# A nanobody against the helical face of an IS3/IS911 family transposase

A phenylalanine lies among leucines and glutamates on one helix of the target, an IS3/IS911 family transposase from Bacillota, and the starting nanobody gathers several side chains around its ring. The structures here are computed, and every effect on binding is a prediction drawn from them, with nothing measured.

Target, possibly one domain of the protein: MRIKGVRKNLTLEDRVEVVKHYLEISRDYSETAIKFEVSYQQVYQWVQKYNKFGVDGLIDRRGKRKAEDELTEVEKLKLNIKLLEAKNRRIELENAFLKKLNELEGV

Starting nanobody: QVQLVESGGGLVQAGGSLRLSCVVSGSVLNPIAVGWYRQAPGKQRELVAAITVSGETHYVDSVKGRFTISKDNAKKTVYLQMNSLKPEDTADYFCNLVSGPDMRYSVWGQGTQVTVSS

Modelled complex:
């Protein structure tokens, strides 16, 4: 349980976990916002930026967050792989559903 | 906790159009797809169309080219646009949500009646 009144500092890894949950599990901005105790607008914006720019869209380059811009290529690639694997698991589940529908309709 | 409510049914003349809505309320873990099904008197419930969360669509042959399934994620609503309606399309129409990591959870709405007159 999070202590009420403490401001949450979100790291890049935290933002990646939010986007991962949305893409793989929820597909619901409100549910994801509630689960991670962030705003609907934050989840929406992060998903849009991820869809447009990949993990680079999740990097905060403003003010005190310039250190995120200095991540190694390996660190960035690991985060991108994590999100791509989440998308793949979602696609595989949906394809299994569509395959079941074709089987139920006939040979 | 999760609830599906259909609307938009009614009486329409053959050749006419209707748009059905299926509103999903509540939180759903691992939503996979919403399907539209129909059941005519004395018949078994049959699939009409389905849409996955990612937007892939599936239609049975008898409705291809006449029916279109779509969704609005912001409104948590799935639509079935029914054009060129025939008396054979007369049925109760139900939406069904499939969810869970192994597709074993499903929730049905209570249905909306579509009647197509000659």
């Amino acid at each position: 349980m999070r202590i009420k009144g403490v401001r949450k500092n979100l790291t890049l890894e935290d933002r990646v976990e939010v986007v991962k949950h949305y893409l793989e599990i929820s597909r619901d901005y409100s549910e994801t916002a509630i689960k991670f105790e962030v705003s609907y607008q934050q989840v929406y914006q992060w998903v849009q930026k991820y869809n447009k720019f990949g993990v680079d869209g999740l990097i905060d380059r403003r003010g005190k967050r310039k250190a995120e811009d200095e991540l190694t290529e390996v660190e960035k690639l690991k985060l991108n792989i994590k999100l791509l694997e989440a998308k793949n698991r979602r696609i595989e589940l949906e394809n299994a559903f569509l395959k079941k529908l074709n089987e139920l309709e006939g040979v | 906790q999760v609830q599906l409510v259909e609307s938009g049914g009614g009486l329409v003349q053959a050749g006419g159009s209707l748009r059905l809505s299926c509103v999903v309320s509540g939180s759903v873990l691992n939503p996979i797809a919403v399907g539209w099904y129909r059941q005519a008197p004395g018949k078994q419930r049959e699939l009409v169309a389905a849409i996955t969360v990612s937007g892939e669509t599936h239609y049975v042959d008898s409705v291809k080219g006449r029916f279109t399934i779509s969704k609005d994620n912001a409104k948590k609503t799935v639509y079935l646009q029914m054009n060129s309606l025939k008396p054979e399309d007369t049925a109760d129409y139900f939406c069904n949500l499939v969810s869970g990591p192994d597709m074993r959870y499903s929730v049905w709405g209570q249905g909306t009646q579509v009647t197509v007159s000659s």

Numbering is sequential along each chain, with no antibody scheme applied. At the outset, the binder's Ile32, Ala33, Ala50, Val98 and Met103 surround that ring, target Phe97. CDR2 hydrogen-bonds to target Glu94, while CDR1 reaches a second patch around target Ile25.

## Around target Phe97 and Glu94

The first mutant, V28Y with A33F in CDR1, is worth a look because it is predicted to impair binding severely. Binder Val28 only grazed target Ser26, whereas Ala33 lay against target Phe97, and the mutant has no reliable docked structure. A ring at 33 may crowd the target's own, though either substitution could be responsible. The starting design remains the running best.

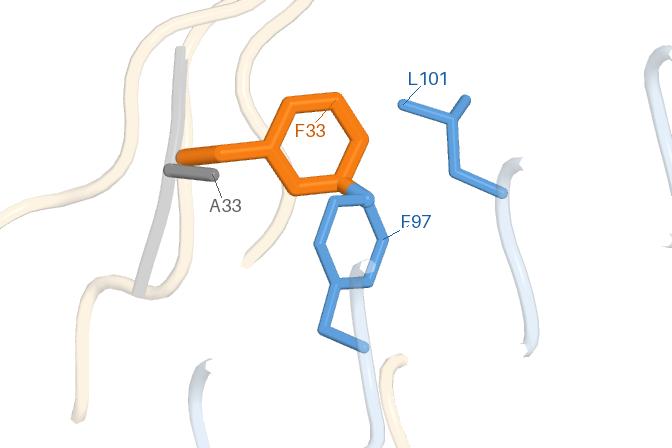
A33F beside target Phe97 and Leu101, with the old side chain gray, the new one orange and target residues blue. Only one of the repeated predictions is pictured each time, with dashes for its possible hydrogen bonds; the text counts only contacts that most of the models share.

Relative to the running best, A50L, S54L and M103V together strengthen the predicted association. In CDR2, Leu50 keeps target Phe97 and extends to Leu101. Leu54 gives up serine's side-chain hydrogen bond to target Glu94, keeps the backbone one, and lies against Arg90, Ile91 and Glu94. In CDR3, Val103 retains target Phe97 but loses Ala96 and Lys100. Greater nonpolar burial by the leucines is a plausible cause, and all three substitutions carry forward.

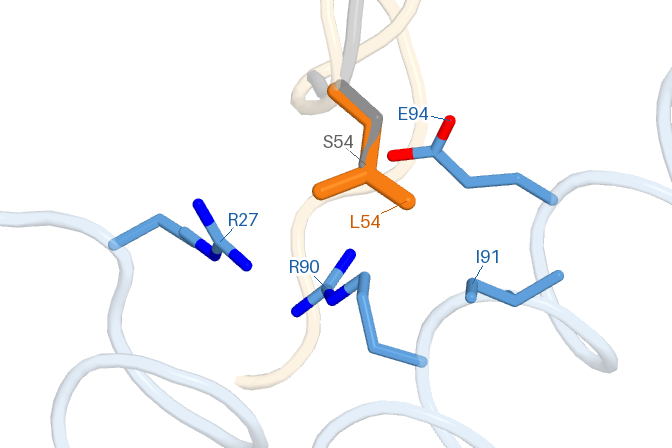
S54L with target Arg27, Arg90, Ile91 and Glu94.

According to the prediction, the V53I mutant binds about as well as the running best. Like valine, this CDR2 isoleucine touches target Arg27 and hydrogen-bonds to Glu94 through its backbone. The extra carbon finds no new partner, and Val53 stays.

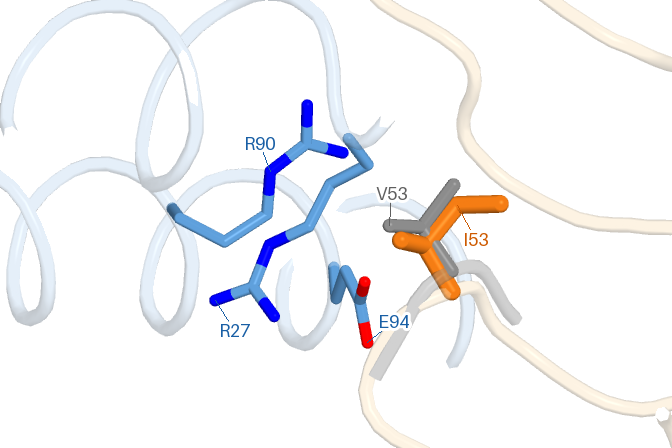
V53I with target Arg27, Arg90 and Glu94.

## The CDR1 edge

L29V merits a look because it hardly moves predicted binding. The shorter side chain keeps target Glu31 and lets go of Ile25. Elsewhere, binder Asn30 and His58 gain hydrogen bonds to target Arg90 and Asn102, respectively, while binder Ile32 loses target Leu93. These shifts may cancel, and Leu29 is retained.

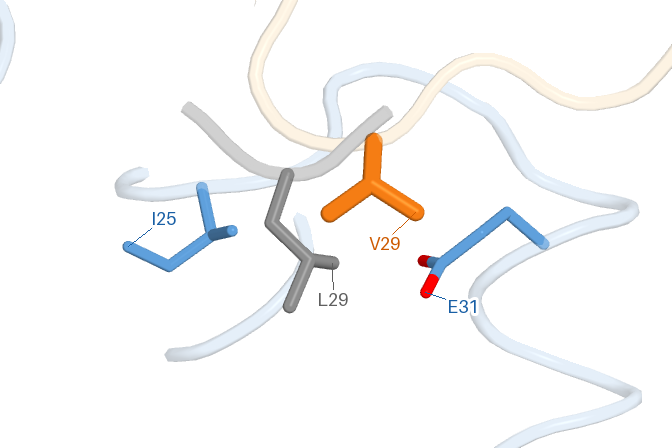
L29V with target Ile25 and Glu31.

## CDR2 along the helix, and neighboring loops

Relative to the running best, L50F with T52I sharply weakens the modelled association. Binder Leu50 fitted against target Phe97 and Leu101, while Thr52 touched Leu98 and hydrogen-bonded to Glu94. No dependable complex emerges. Isoleucine cannot replace the threonine hydroxyl and phenylalanine may be too bulky, but the two effects cannot be separated. Both are dropped.

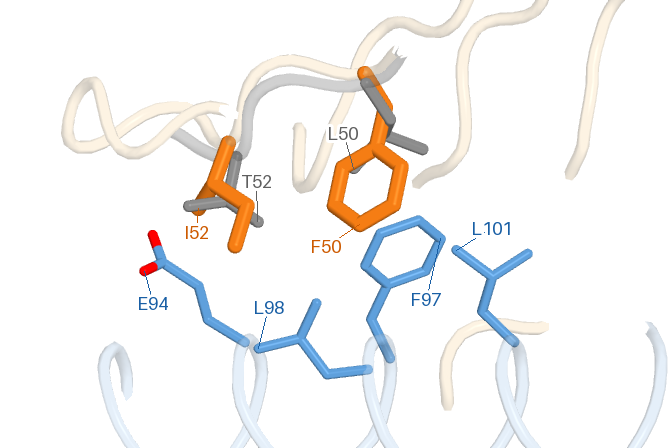
L50F and T52I with target Glu94, Phe97, Leu98 and Leu101.

The mutant combining L50I and R104A is predicted to bind much like the running best. Ile50 reaches target Phe97 and Leu101 just as leucine does, and CDR3 position 104 has no lasting contact with either side chain. Position 50 seems to accept either isomer, and the running best stands.

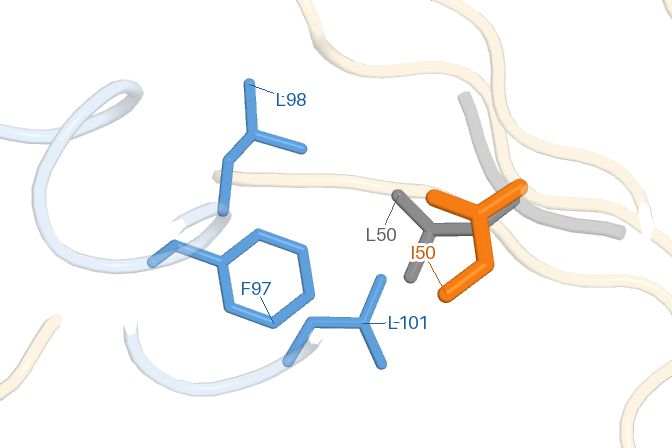
L50I with target Phe97, Leu98 and Leu101.

P31M with L54K deserves attention because the pair greatly impairs computed binding. Binder Pro31 touched target Ser26 and made a backbone hydrogen bond to Arg90, which Leu54 also contacts. The mutant cannot be placed with confidence. Losing proline may loosen CDR1, and lysine would bring positive charge near the target's arginines. Neither is kept.

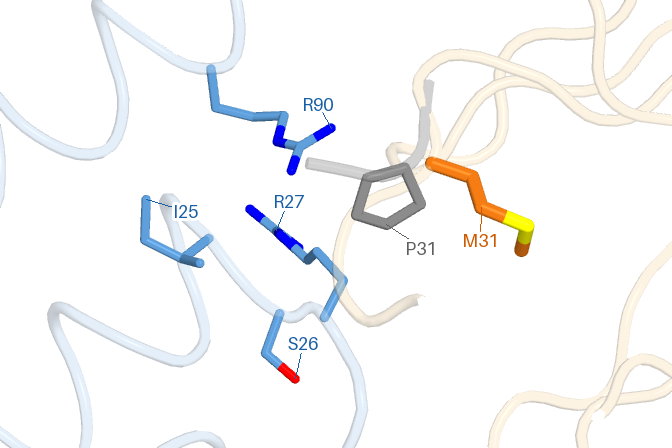
P31M, laid onto the earlier design's pose, with target Ile25, Ser26, Arg27 and Arg90.

Against the running best, G26M, P31I and L54R together weaken the predicted association drastically. Binder Gly26 only brushed target Asp28, but the contacts of Pro31 and Leu54 with target Arg90 are again at stake, and again no credible complex forms. Because this mutant also removes the proline and puts a cation at 54, it cannot tell us which matters more. It is set aside.

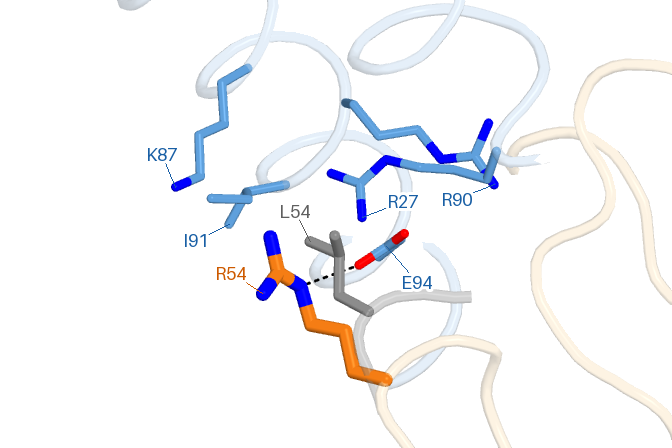
L54R with target Arg27, Lys87, Arg90, Ile91 and Glu94.

In the model, the L54Y mutant binds far worse than the running best. Here one substitution is enough to leave the complex without a trustworthy structure. Leucine nestled against target Arg90, Ile91 and Glu94, and I infer that a long, rigid ring does not fit that space. Leu54 stays.

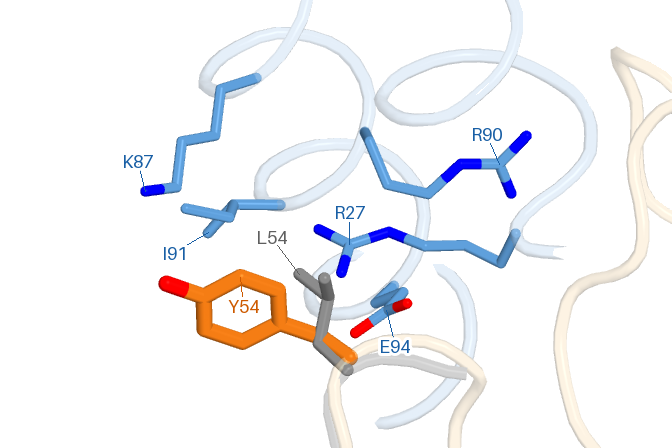
L54Y with target Arg27, Lys87, Arg90, Ile91 and Glu94.

## Toward target Leu98 and the C-terminus

E56I with H58K, both in CDR2, is worth a look because it improves predicted binding greatly. Ile56 meets target Leu98 as glutamate did, now with a wholly nonpolar side chain. Position 58 trades target Leu101 for Leu98 and Val107, and the binder's framework Leu47 gains target Glu105. Removing a negative charge and adding a positive one may suit this glutamate-rich helix, although Lys58 shows no salt bridge. The pair shares the credit and joins the running best.

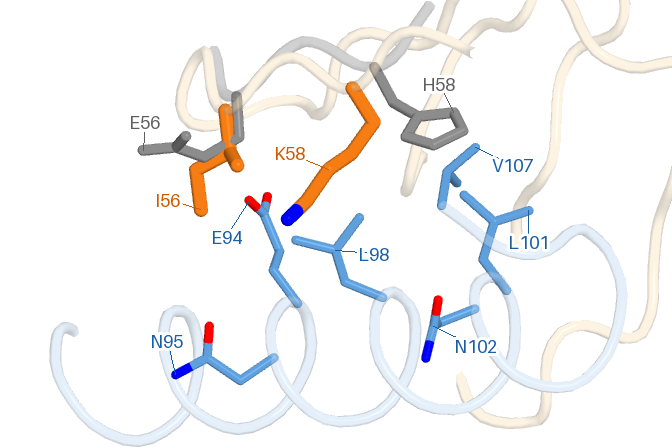
E56I and H58K with target Glu94, Leu98, Leu101, Asn102 and Val107.

Compared with the running best, L50A with V98T weakens the computed association. Ala50 loses target Phe97 and only skims Leu98 and Leu101. In CDR3, Thr98 sits closer to target Phe97 than valine did, and binder Lys58 moves from target Val107 to hydrogen-bond with Asn102. The gap left by leucine is a likely cost, though the polar threonine may contribute. Both are discarded.

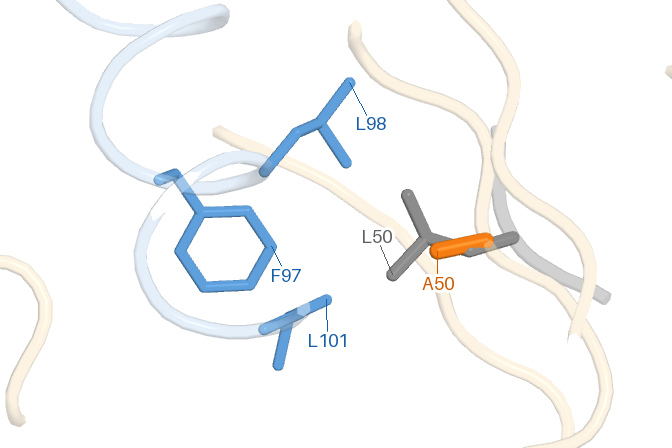
L50A with target Phe97, Leu98 and Leu101.

## Near target Ile25 and Arg90

The prediction has the N30F and I56F mutant binding about the same as the running best. In CDR1, where Asn30 only grazed target Ile25, Phe30 rests against it and forms a backbone-to-backbone hydrogen bond. Phe56 keeps target Leu98. Binder Lys58 gains target Leu101 and Asn102, while Leu47 loses Glu105. The added contacts bring no clear benefit, so neither ring is adopted.

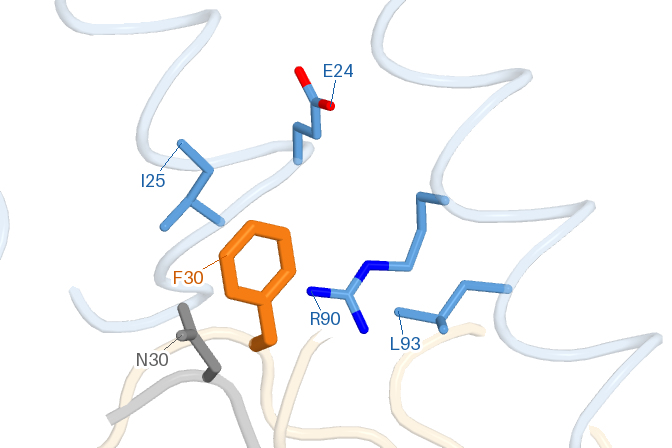
N30F with target Glu24, Ile25, Arg90 and Leu93.

N30V is worth examining because it improves modelled binding. Asparagine brushed target Ile25, and valine touches Ile25, Arg90 and Leu93 just as lightly, so the contacts explain little. A small nonpolar side chain may simply suit this edge, or may steady the loop. Val30 is carried forward.

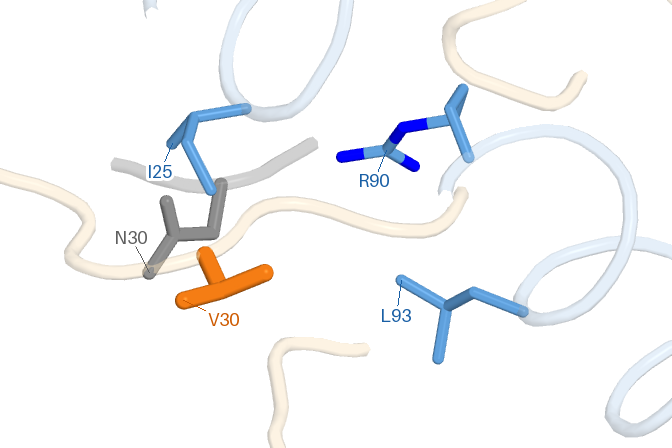
N30V with target Ile25, Arg90 and Leu93.

Relative to the running best, L54V weakens the predicted association. Valine keeps target Arg90 and Glu94, backbone hydrogen bond included, but falls short of Arg27 and Ile91. Binder Ile32 also loses target Leu93, and framework Asn73 switches its hydrogen bond from the target's Arg27 backbone to Tyr22. Taken with tyrosine, this suggests a space that leucine fills without overfilling, and Leu54 remains.

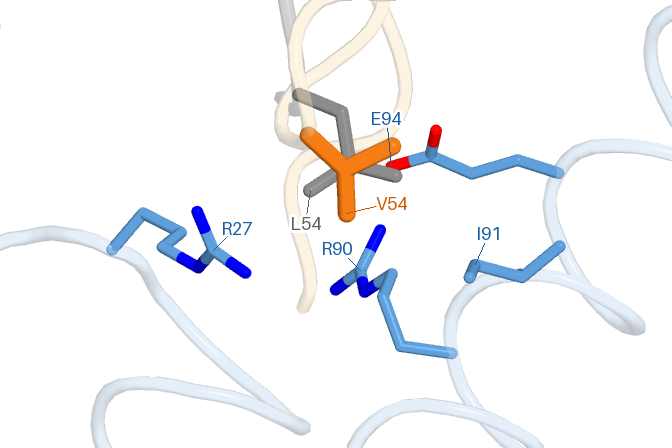
L54V with target Arg27, Arg90, Ile91 and Glu94.

According to the model, the T52D and V53I mutant binds far worse than the running best. It has no convincing bound arrangement. Since V53I alone was tolerated in an earlier background, suspicion falls on Asp52, which would put a carboxylate beside target Glu94 where threonine made a hydrogen bond. The pair is not retained.

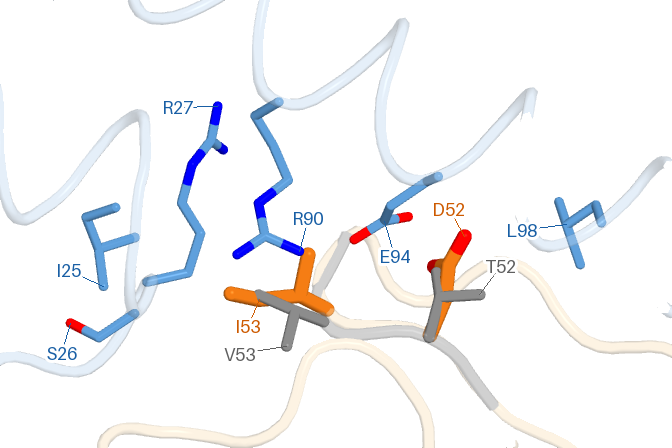
T52D and V53I, laid onto the earlier design's pose, with target Ser26, Arg27, Arg90, Glu94 and Leu98.

L29W, V53Q and K58V merit a look because together they impair predicted binding. Trp29 finds no stable partner where leucine grazed target Ile25. Gln53 gains a hydrogen bond to the target's Ser26 backbone but loses Arg90, and Val58 keeps target Val107 but loses Leu98. Binder Asn73 also loses its bond to target Arg27. No single cause can be picked out, and none of the three is kept.

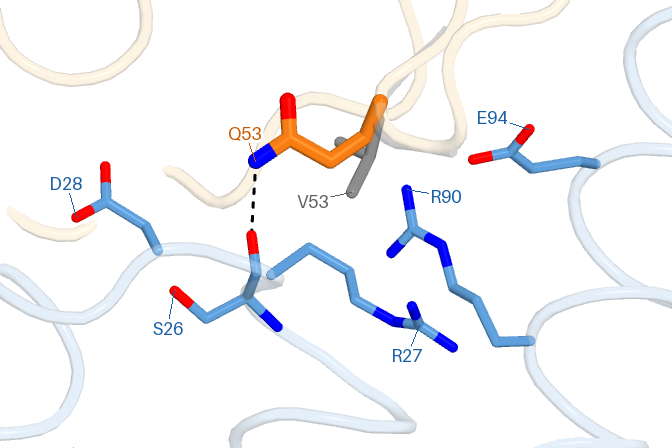
V53Q with target Ser26, Arg27, Asp28, Arg90 and Glu94.

## What the target wants

The best design carries N30V, A50L, S54L, E56I, H58K and M103V. It is predicted to bind far better than the start, with a confidently modelled interface.

Final nanobody: QVQLVESGGGLVQAGGSLRLSCVVSGSVLVPIAVGWYRQAPGKQRELVALITVLGITKYVDSVKGRFTISKDNAKKTVYLQMNSLKPEDTADYFCNLVSGPDVRYSVWGQGTQVTVSS

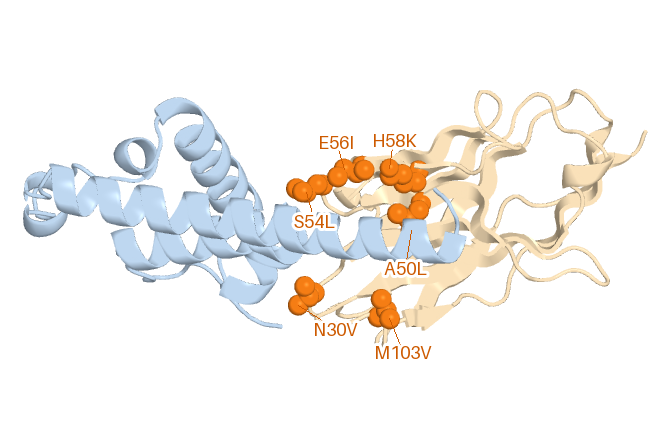
The final complex, with the target pale blue, the binder pale orange and side chains that differ from the start as orange spheres.

The predictions favor aliphatic cover for the target's Phe97, Leu98 and Leu101. Binder Ile32, Ala33 and Val98 meet the ring, Leu47 meets Leu101, and leucine or isoleucine at 50 spans both. Toward the target's C-terminus, they favor Ile56 paired with Lys58.

Target Glu94 is best served in these models by Thr52 and the backbone of binder residues 53 and 54, with valine or isoleucine at 53 and leucine at 54. On the adjoining patch, the predictions favor Val30 and the retention of Pro31. Framework Asn73 and Lys76, never varied, supply a hydrogen bond to the target's Arg27 backbone and a salt bridge to its Asp28.

The predictions argue most directly against shortening Leu54 to valine or enlarging it to tyrosine. With less certainty, because these changes came in combinations, they also disfavor a positive charge at 54, replacing Pro31 or Thr52, aromatic rings at 33 or 50, and a return to alanine at 50.